# Minibinder replacements against a flavodoxin domain-containing protein

The target is a flavodoxin domain-containing protein from Eubacteriales.

Target sequence: METMIAYSSTHGSAAECAGWLQQMLNGAEIVDLKKRTVDPSPFDCVILGSSVYGGQIQQEVRSYCKRYLGILLQKPLGIYLTCLSREEAEIRRYLESGFPAELAGHLTSFCAPGGAIYFTKMNFLERNISKLLLNRFLKSQGEQTDGKTDYVSLSKEKMKEFAERMTEWEKVPR

Starting binder: SEEEMERLYKEAEELDKLIDKEEVFKKNPDLYKQFKGFFKLVKRIYEHWKETGFVSKLQIFGIADFLDFSRKFIEKNRKQ

Predicted starting complex, target first:
């Protein structure tokens, strides 16, 4: 059984999750959509991953879905989104606004494992805006960030559960 | 809200013009690129909202924070 994990992220949160999934799924091929495009036709299962940057999924993932819509509709499809929001309604809106409605209705499984702010990888403006945004998020928890230490709230456990749901159709020994 | 998005975008357009004129950006091409890049993100958010009606709380906060930070940054650099 061949699984493709195709992702895009600006600073690496979706890439980190793709690495976890590859370890959890034997034989998975990882594709960084910012570097290359791979036709999904030879794969039995497809997982698409995107970070949310500026409140939008990555353009490379949008373009991939448009280009391969018909093929993706014929296969088990998982989607994961990395974002700081914990509001289910907001996360659902990212999914609905970012992907063709046909794909959103086709999903085998969906996961939002949390987000990350990699301050150490950001430029001057990104760090300052991200610091302000993260502090809004942390205010309800009585915390704040200095804008220097990476903030990672990605849940490996949620990704593990997602990977298990994506492998249900692979129960038959080969 | 519609009124808030129109106001924020108008302010962003004025900031974009100011970025082209300010000495700190003329002397620092990397900063210039960063601020212009963020304006392009704001424009993309605005255009998506005009097309679909969708904008998130996080996007609104991000635009507002960009505007506030940028104005303060420019003022700070003028006093030098």
């Amino acid at each position: 059984m061949e699984t493709m994990i195709a992702y895009s992220s600006t600073h690496g949160s979706a890439a980190e999750c793709a690495g976890w999934l590859q370890q959890m799924l034997n034989g998975a091929e990882i594709v960084d959509l910012k570097k290359r495009t791979v036709d999904p036709s030879p794969f039995d299962c497809v997982i698409l991953g995107s970070s949310v940057y500026g409140g939008q999924i990555q353009q490379e993932v949008r373009s991939y879905c448009k280009r391969y819509l018909g093929i993706l509709l014929q296969k088990p499809l998982g989607i994961y989104l990395t974002c700081l929001s914990r509001e289910e309604a907001e996360i659902r809106r990212y999914l609905e606004s970012g992907f063709p409605a046909e794909l959103a209705g086709h999903l085998t499984s969906f996961c939002a494992p949390g987000g990350a702010i990699y301050f150490t990888k950001m430029n001057f403006l990104e760090r300052n805006i991200s610091k302000l945004l993260l502090n809004r998020f942390l205010k309800s928890q009585g915390e704040q960030t200095d804008g220097k230490t990476d903030y990672v709230s990605l849940s490996k456990e949620k990704m593990k559960e997602f990977a298990e749901r994506m492998t249900e159709w692979e129960k038959v020994p080969r | 809200s519609e009124e808030e998005m129109e106001r924020l975008y108008k302010e962003a357009e004025e900031l974009d013009k100011l970025i082209d004129k300010e000495e700190v950006f003329k002397k620092n091409p990397d900063l210039y690129k960063q601020f212009k890049g963020f304006f392009k993100l704001v424009k993309r958010i605005y255009e998506h909202w005009k097309e679909t009606g969708f904008v998130s709380k996080l996007q609104i906060f991000g635009i507002a924070d960009f505007l506030d930070f940028s104005r303060k940054f420019i003022e700070k650099n003028r006093k030098q």

All structures and binding changes here are computational predictions, not measurements.

## Along the target helix from Phe124 to Phe137

Round 1 changes binder phenylalanine 38 to methionine, aspartate 65 to leucine and phenylalanine 69 to tyrosine. The variant is predicted to bind less tightly than the running best, here the starting binder. Leu65 gains target Leu133 but gives up a salt bridge to Arg136. Met38 loses target Ile129, Tyr69 loses target Phe124, and the binder's loop leaves target Tyr94. These losses probably outweigh the added hydrophobic contact. Replacements carry forward only when a round improves on the running best.

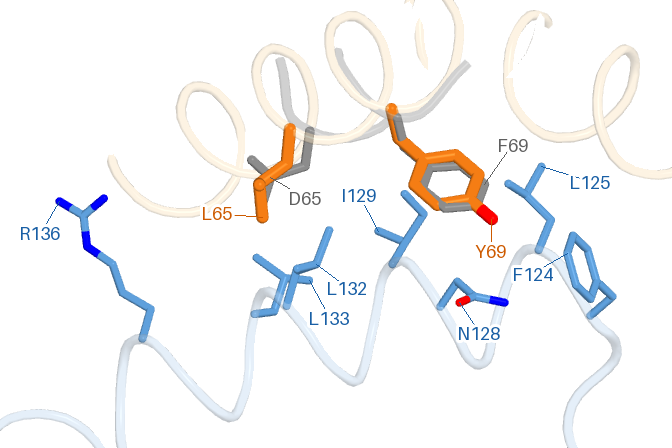
Phenylalanine 69 to tyrosine and aspartate 65 to leucine near target Phe124 and Arg136, with old side chains gray, new ones orange and target residues blue. Each close-up shows one of several predicted models, with close polar atoms joined by dashes; the text goes by what most predictions agree on, which may be fewer bonds.

Round 2 changes leucine 31 to isoleucine, phenylalanine 61 to glutamate and aspartate 65 to leucine. This variant is modelled as an about equally effective binder. Ile31 keeps target Phe124. Leu65 spreads over target Leu132, Leu133 and Arg136, perhaps offsetting the lost salt bridge and the fainter contact that Glu61 makes with that arginine.

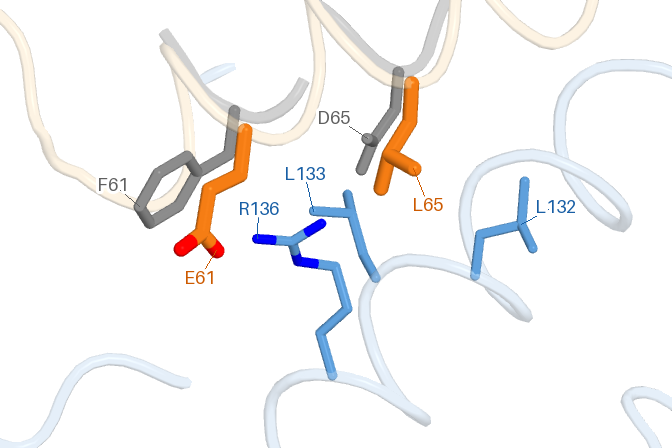
Aspartate 65 to leucine and phenylalanine 61 to glutamate, with target Leu132, Leu133 and Arg136.

If round 3 changes phenylalanine 61 to tyrosine, aspartate 65 to asparagine and phenylalanine 69 to threonine, predicted binding goes down. Tyr61 adds target Leu133, but neutral Asn65 cannot form the salt bridge. Thr69 seems too short to cover target Phe124, Leu125, Asn128 and Ile129 as the ring does, and the binder's loop again releases target Tyr94.

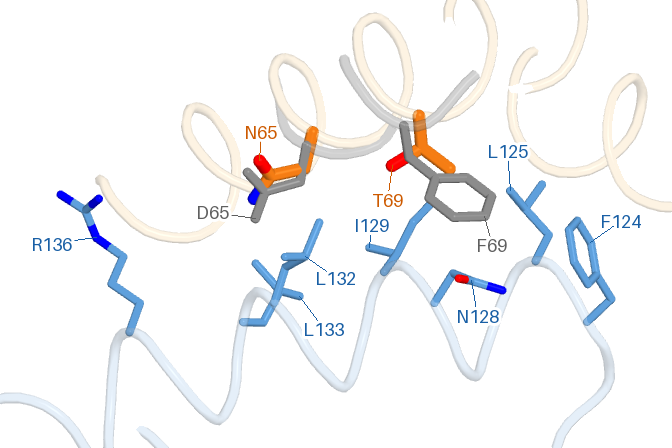
Phenylalanine 69 to threonine and aspartate 65 to asparagine, with target Asn128, Leu132 and Arg136.

Round 4, phenylalanine 38 to methionine, glycine 62 to leucine and phenylalanine 73 to tyrosine, gives a large loss in computed affinity. The binder docks differently: Met38 leaves target Leu125, Tyr73 leaves target Phe124, and Leu62 meets target Glu126. Binder Gly62 originally lies close to target Ile129 and Leu133, so a side chain there may not fit.

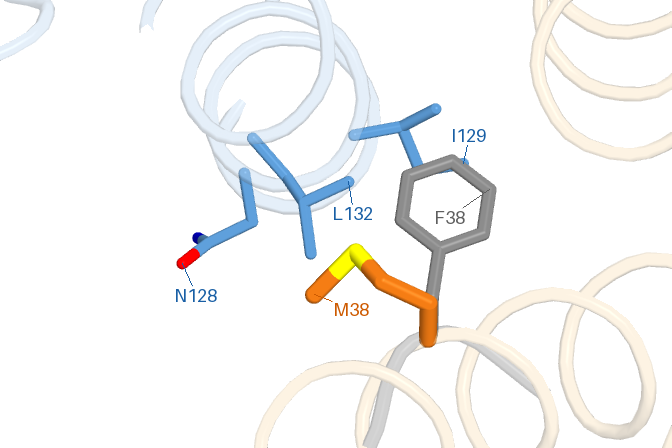
Phenylalanine 38 to methionine near target Asn128, Ile129 and Leu132, with the old binder laid onto the new pose.

## Target Glu90, Gly54 and the Leu125 patch

Round 5 changes binder serine 56 to glycine, lysine 57 to serine and phenylalanine 69 to tyrosine. Predicted affinity is improved, and this becomes the running best. Gly56 gives up hydrogen bonds to target Glu90 and Tyr94, but Ser57 bonds to that glutamate through both backbone and side chain. Binder Ile45, His48 and Phe54 gain target Gly54, Gln56 and Glu90, respectively, while Tyr69 loses target Phe124 and Gln59 loses its bond to target Gly55. The binder's loop may seat better, though no replacement is tested alone.

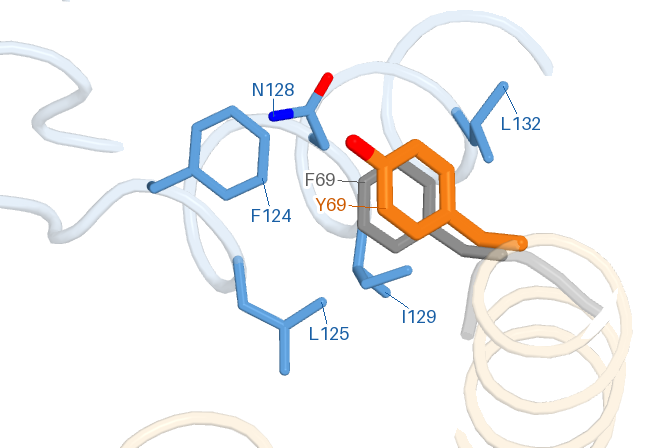
Phenylalanine 69 to tyrosine, with target Phe124, Leu125, Asn128 and Ile129.

In round 6, following leucine 41 to alanine, phenylalanine 61 to asparagine and phenylalanine 73 to histidine, modelled affinity decreases sharply. No reliable placement emerges. In the running best, Leu41 rests on target Tyr53 and Gly54, Phe61 on target Arg136 and Phe73 on target Phe124. Smaller or more polar side chains probably weaken all these sites together.

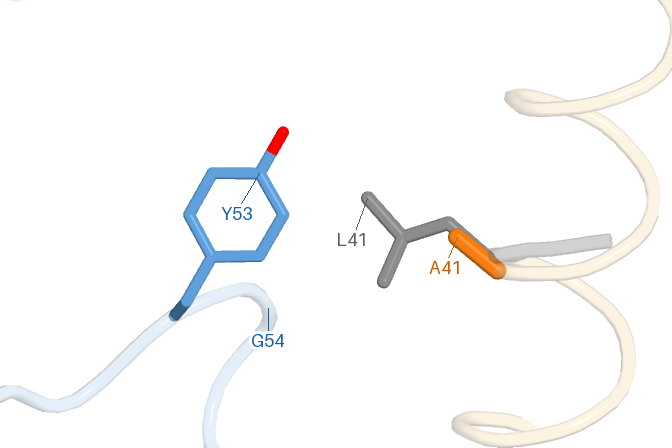
Leucine 41 to alanine near target Tyr53 and Gly54, with the variant laid onto the earlier pose.

Round 7 changes leucine 41 to glycine, tyrosine 69 to phenylalanine and phenylalanine 73 to asparagine. The complex is predicted to be far less tight, and its geometry is uncertain. Phe69 is tolerated in the starting binder, so suspicion falls on lost packing against target Gly54 and Phe124. Glycine may also loosen the binder's helix.

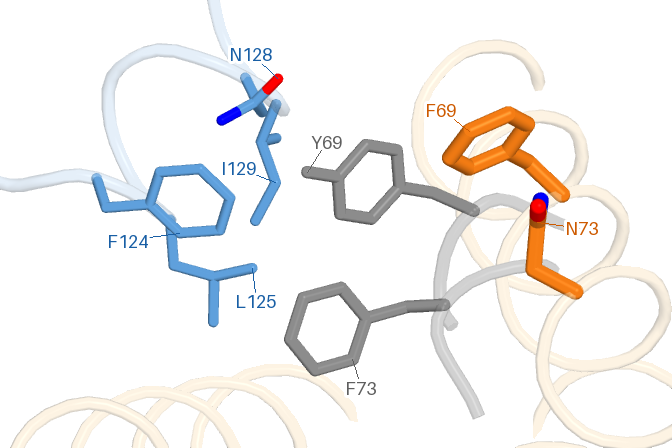
Tyrosine 69 to phenylalanine and phenylalanine 73 to asparagine, with target Phe124 and Leu125.

Round 8 changes leucine 41 to phenylalanine, glutamine 59 to lysine and glycine 62 to aspartate. This variant is expected to be a much weaker binder, with no dependable docking. Gln59 ordinarily hydrogen-bonds to the backbone of target Gly54. Lysine may disrupt that fit, while Asp62 could force a charge against target Ile129 and Leu133.

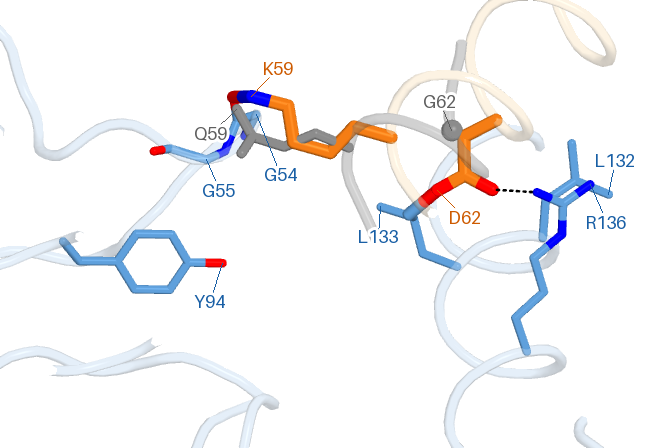
Glutamine 59 to lysine and glycine 62 to aspartate, with target Gly54, Gly55 and Leu133.

If round 9 changes leucine 31 to histidine, phenylalanine 61 to alanine and phenylalanine 66 to glutamine, computed binding drops steeply. The old side chains cover target Phe124, Arg136 and the Leu125–Ile129 pair, respectively. The variant cannot be placed with confidence, plausibly because so much nonpolar surface is gone.

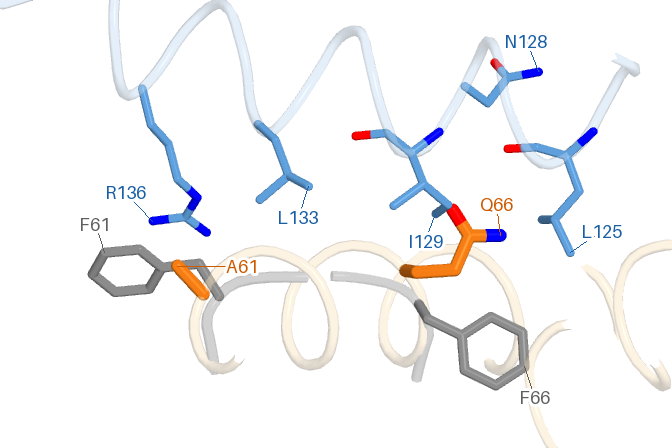
Phenylalanine 66 to glutamine and phenylalanine 61 to alanine near target Leu125 and Arg136, with the variant laid onto the earlier pose.

Round 10, glutamine 34 to isoleucine, phenylalanine 38 to tyrosine and tyrosine 69 to histidine, gives a large predicted loss in affinity. No convincing complex appears. Isoleucine's side chain cannot reproduce the hydrogen bonds from Gln34 to the backbone of target Phe124 and Leu125, and the other replacements may disturb packing on target Leu125 and Ile129.

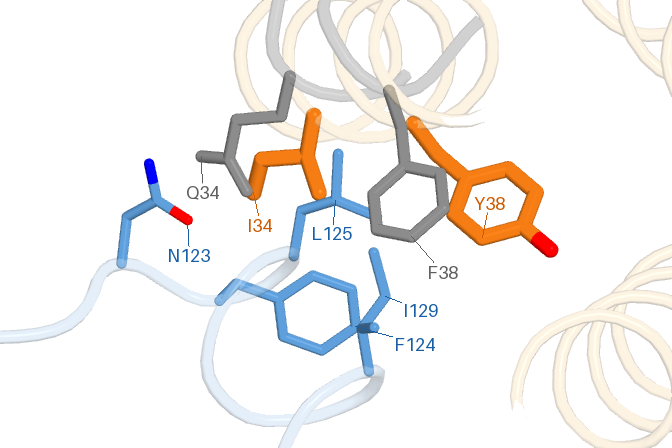
Phenylalanine 38 to tyrosine and glutamine 34 to isoleucine, with target Asn123, Phe124 and Leu125.

Round 11 changes histidine 48 to asparagine, serine 57 to lysine and tyrosine 69 to phenylalanine. Modelled affinity is essentially unaltered. Asn48 only grazes target Gln56. Lys57 keeps the backbone bond to target Glu90 and trades the side-chain bond for a salt bridge to Glu87, while Phe69 regains target Phe124 but loses Ile129. The exchanges appear to balance.

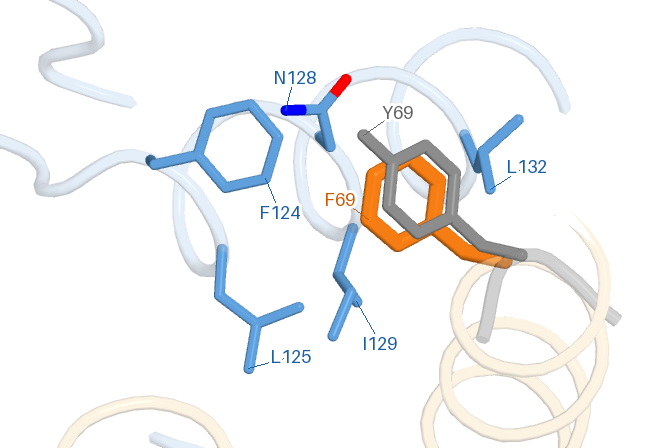
Tyrosine 69 to phenylalanine, with target Phe124, Leu125 and Ile129.

In round 12, following serine 57 to histidine, aspartate 65 to glutamine and tyrosine 69 to threonine, predicted affinity decreases. His57 holds target Glu90 by its backbone alone, Gln65 loses the salt bridge to target Arg136, and Thr69 scarcely reaches the target helix. As in round 3, extra contact from binder position 61 seems insufficient compensation.

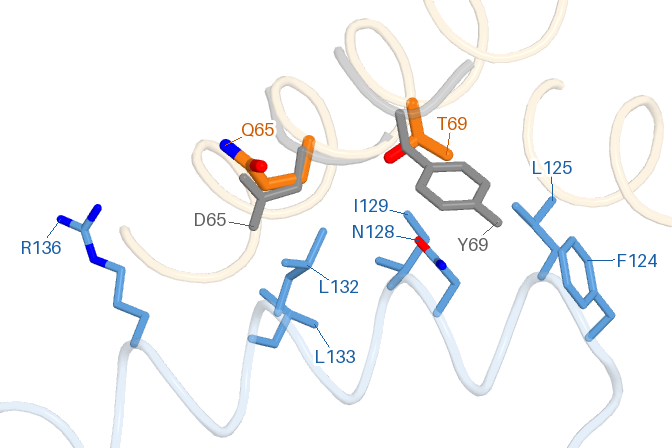
Tyrosine 69 to threonine and aspartate 65 to glutamine, with target Ile129, Leu132 and Arg136.

## Around target Tyr94 and Arg136

Round 13 changes binder phenylalanine 54 to tryptophan, phenylalanine 61 to tryptophan and aspartate 65 to serine. The complex is computed to be about as tight as with the running best. Trp54 keeps target Arg93 and Tyr94 but loses Glu90. Trp61 spans target Leu132, Leu133 and Arg136, possibly making up for the packing and salt bridge that Ser65 surrenders.

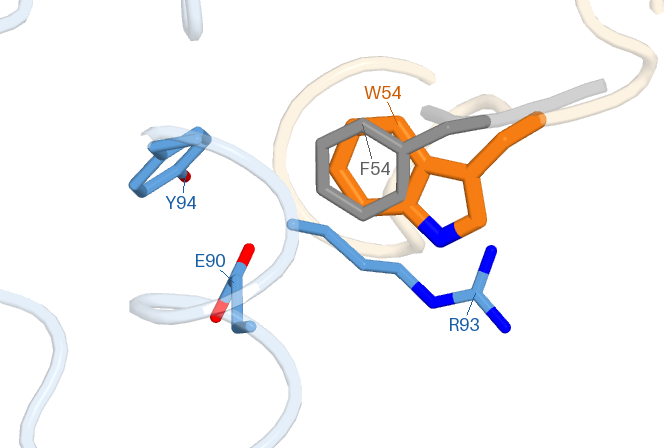
Phenylalanine 54 to tryptophan, with target Glu90, Arg93 and Tyr94.

Round 14 changes leucine 41 to phenylalanine, phenylalanine 54 to glutamine and serine 57 to threonine. This variant is predicted to be a far weaker binder. Phe41 still meets target Gly54, but binder Gln54 and Thr57 make no lasting contact, abandoning target Glu90, Arg93 and Tyr94. Binder Ile45 and His48 also disengage. Together with round 13, this suggests the loop benefits from an aromatic anchor.

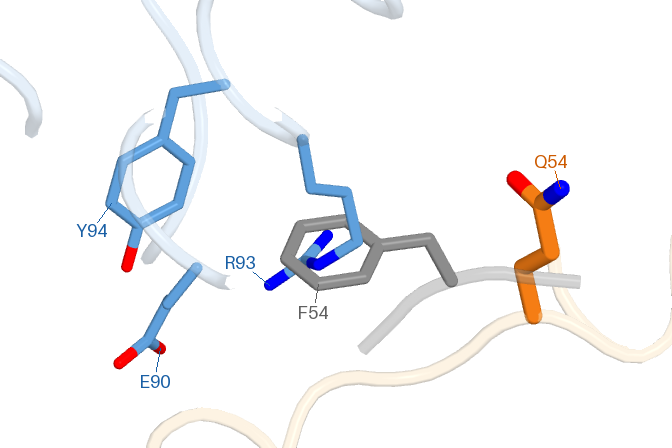
Phenylalanine 54 to glutamine, with target Glu90, Arg93 and Tyr94.

If round 15 changes serine 57 to lysine, phenylalanine 61 to glutamate and aspartate 65 to phenylalanine, modelled binding falls sharply. Lys57 and Glu61 form salt bridges to target Glu87 and Arg136, yet Phe65 loses target Leu132 and its own salt bridge, and Tyr69 loses target Ile129. The ring at 65 may fit poorly, though the contacts do not explain so large a fall.

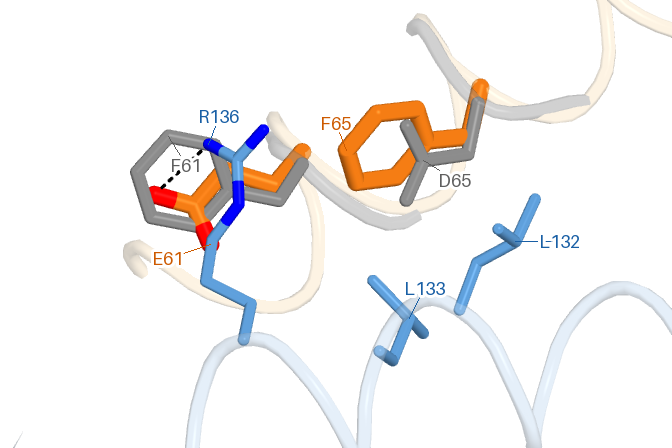
Aspartate 65 to phenylalanine and phenylalanine 61 to glutamate, with target Leu132, Leu133 and Arg136.

Round 16, lysine 26 to isoleucine, phenylalanine 61 to aspartate and aspartate 65 to leucine, gives a gain in predicted affinity and becomes the running best. Asp61 takes over the salt bridge to target Arg136, while Leu65 covers target Leu132, Leu133 and Arg136. Rounds 1 and 2 have Leu65 without that bridge and show no gain, so the pairing probably matters. Binder position 26 makes no persistent target contact before or after, and its contribution is unknown.

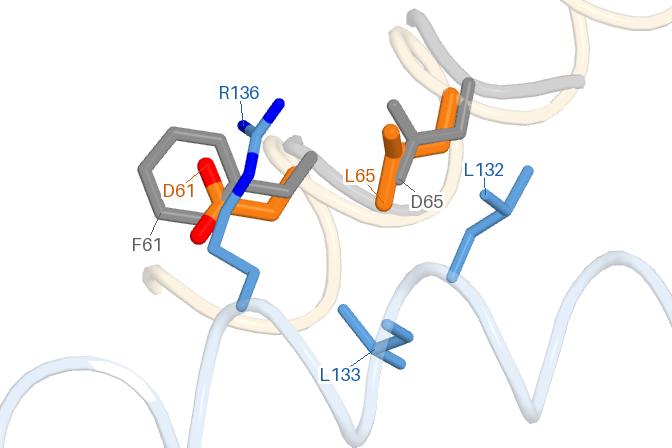
Aspartate 65 to leucine and phenylalanine 61 to aspartate, with target Leu132, Leu133 and Arg136.

Round 17 changes binder phenylalanine 38 to tyrosine, histidine 48 to tyrosine and glycine 53 to lysine. Computed affinity is about unaltered. Tyr38 retains target Leu125 and Ile129, and Lys53, like the glycine, merely brushes target Arg93. Tyr48 adds hydrogen bonds to target Ser97, perhaps offset as binder Leu41 loses its packing on target Gly54 and Gln59 shifts its bond to target Tyr94.

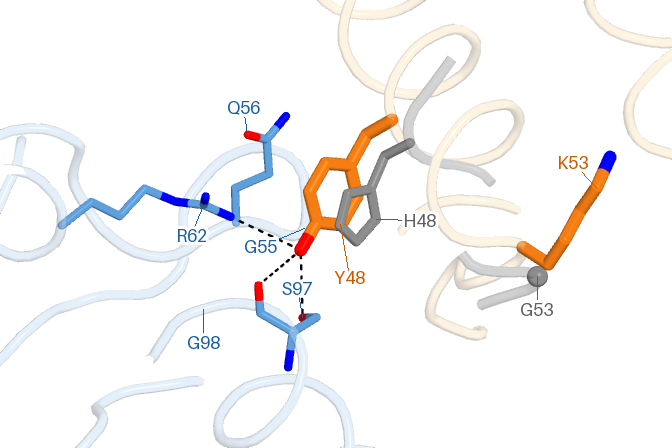
Histidine 48 to tyrosine and glycine 53 to lysine, with target Gln56 and Ser97.

In round 18, following phenylalanine 54 to isoleucine, leucine 58 to phenylalanine and leucine 65 to arginine, expected affinity decreases greatly. The docking is unresolved. Ile54 removes the ring against target Arg93 and Tyr94, Phe58 may crowd target Leu84 and Ser85 where leucine fits, and Arg65 would put positive charge beside target Arg136.

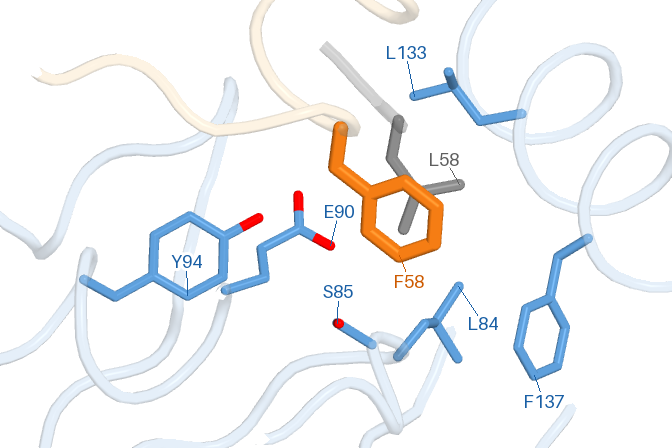
Leucine 58 to phenylalanine, with target Leu84, Ser85 and Tyr94.

## The whole interface

The overall best is the round 16 design, predicted to bind far better than the start, with a confidently modelled interface. It carries Gly56, Ser57 and Tyr69 from round 5, plus Ile26, Asp61 and Leu65.

Final binder: SEEEMERLYKEAEELDKLIDKEEVFIKNPDLYKQFKGFFKLVKRIYEHWKETGFVGSLQIDGIALFLDYSRKFIEKNRKQ

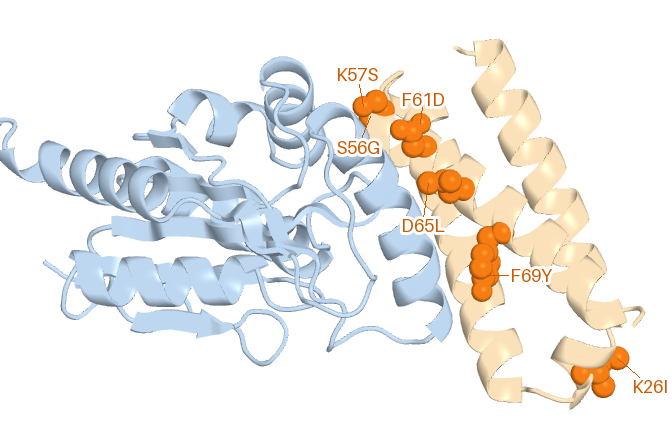
The final complex, with the target pale blue, the binder pale orange and side chains that differ from the start as orange spheres.

The predictions favor a broad, largely hydrophobic face of binder Leu31, Phe35, Phe38, Phe66, Tyr69 and Phe73 around target Phe124, Leu125 and Ile129, with binder Gln34 hydrogen-bonding to the target backbone. Phenylalanine or tyrosine appears acceptable at 38 and 69. They also favor aspartate at binder 61 paired with leucine at 65, serving both target Arg136 and the nearby leucines. Across the site, they favor an aromatic at binder 54 on target Arg93 and Tyr94, hydrogen bonding from binder 57 to target Glu90, and binder Leu41 and Gln59 against target Gly54.

Because replacements come in groups, the cautions are inferences. The predictions disfavor shrinking several hydrophobic anchors or making them polar, adding bulk or charge at binder Gly62, putting threonine at 69, and putting phenylalanine or arginine at 65.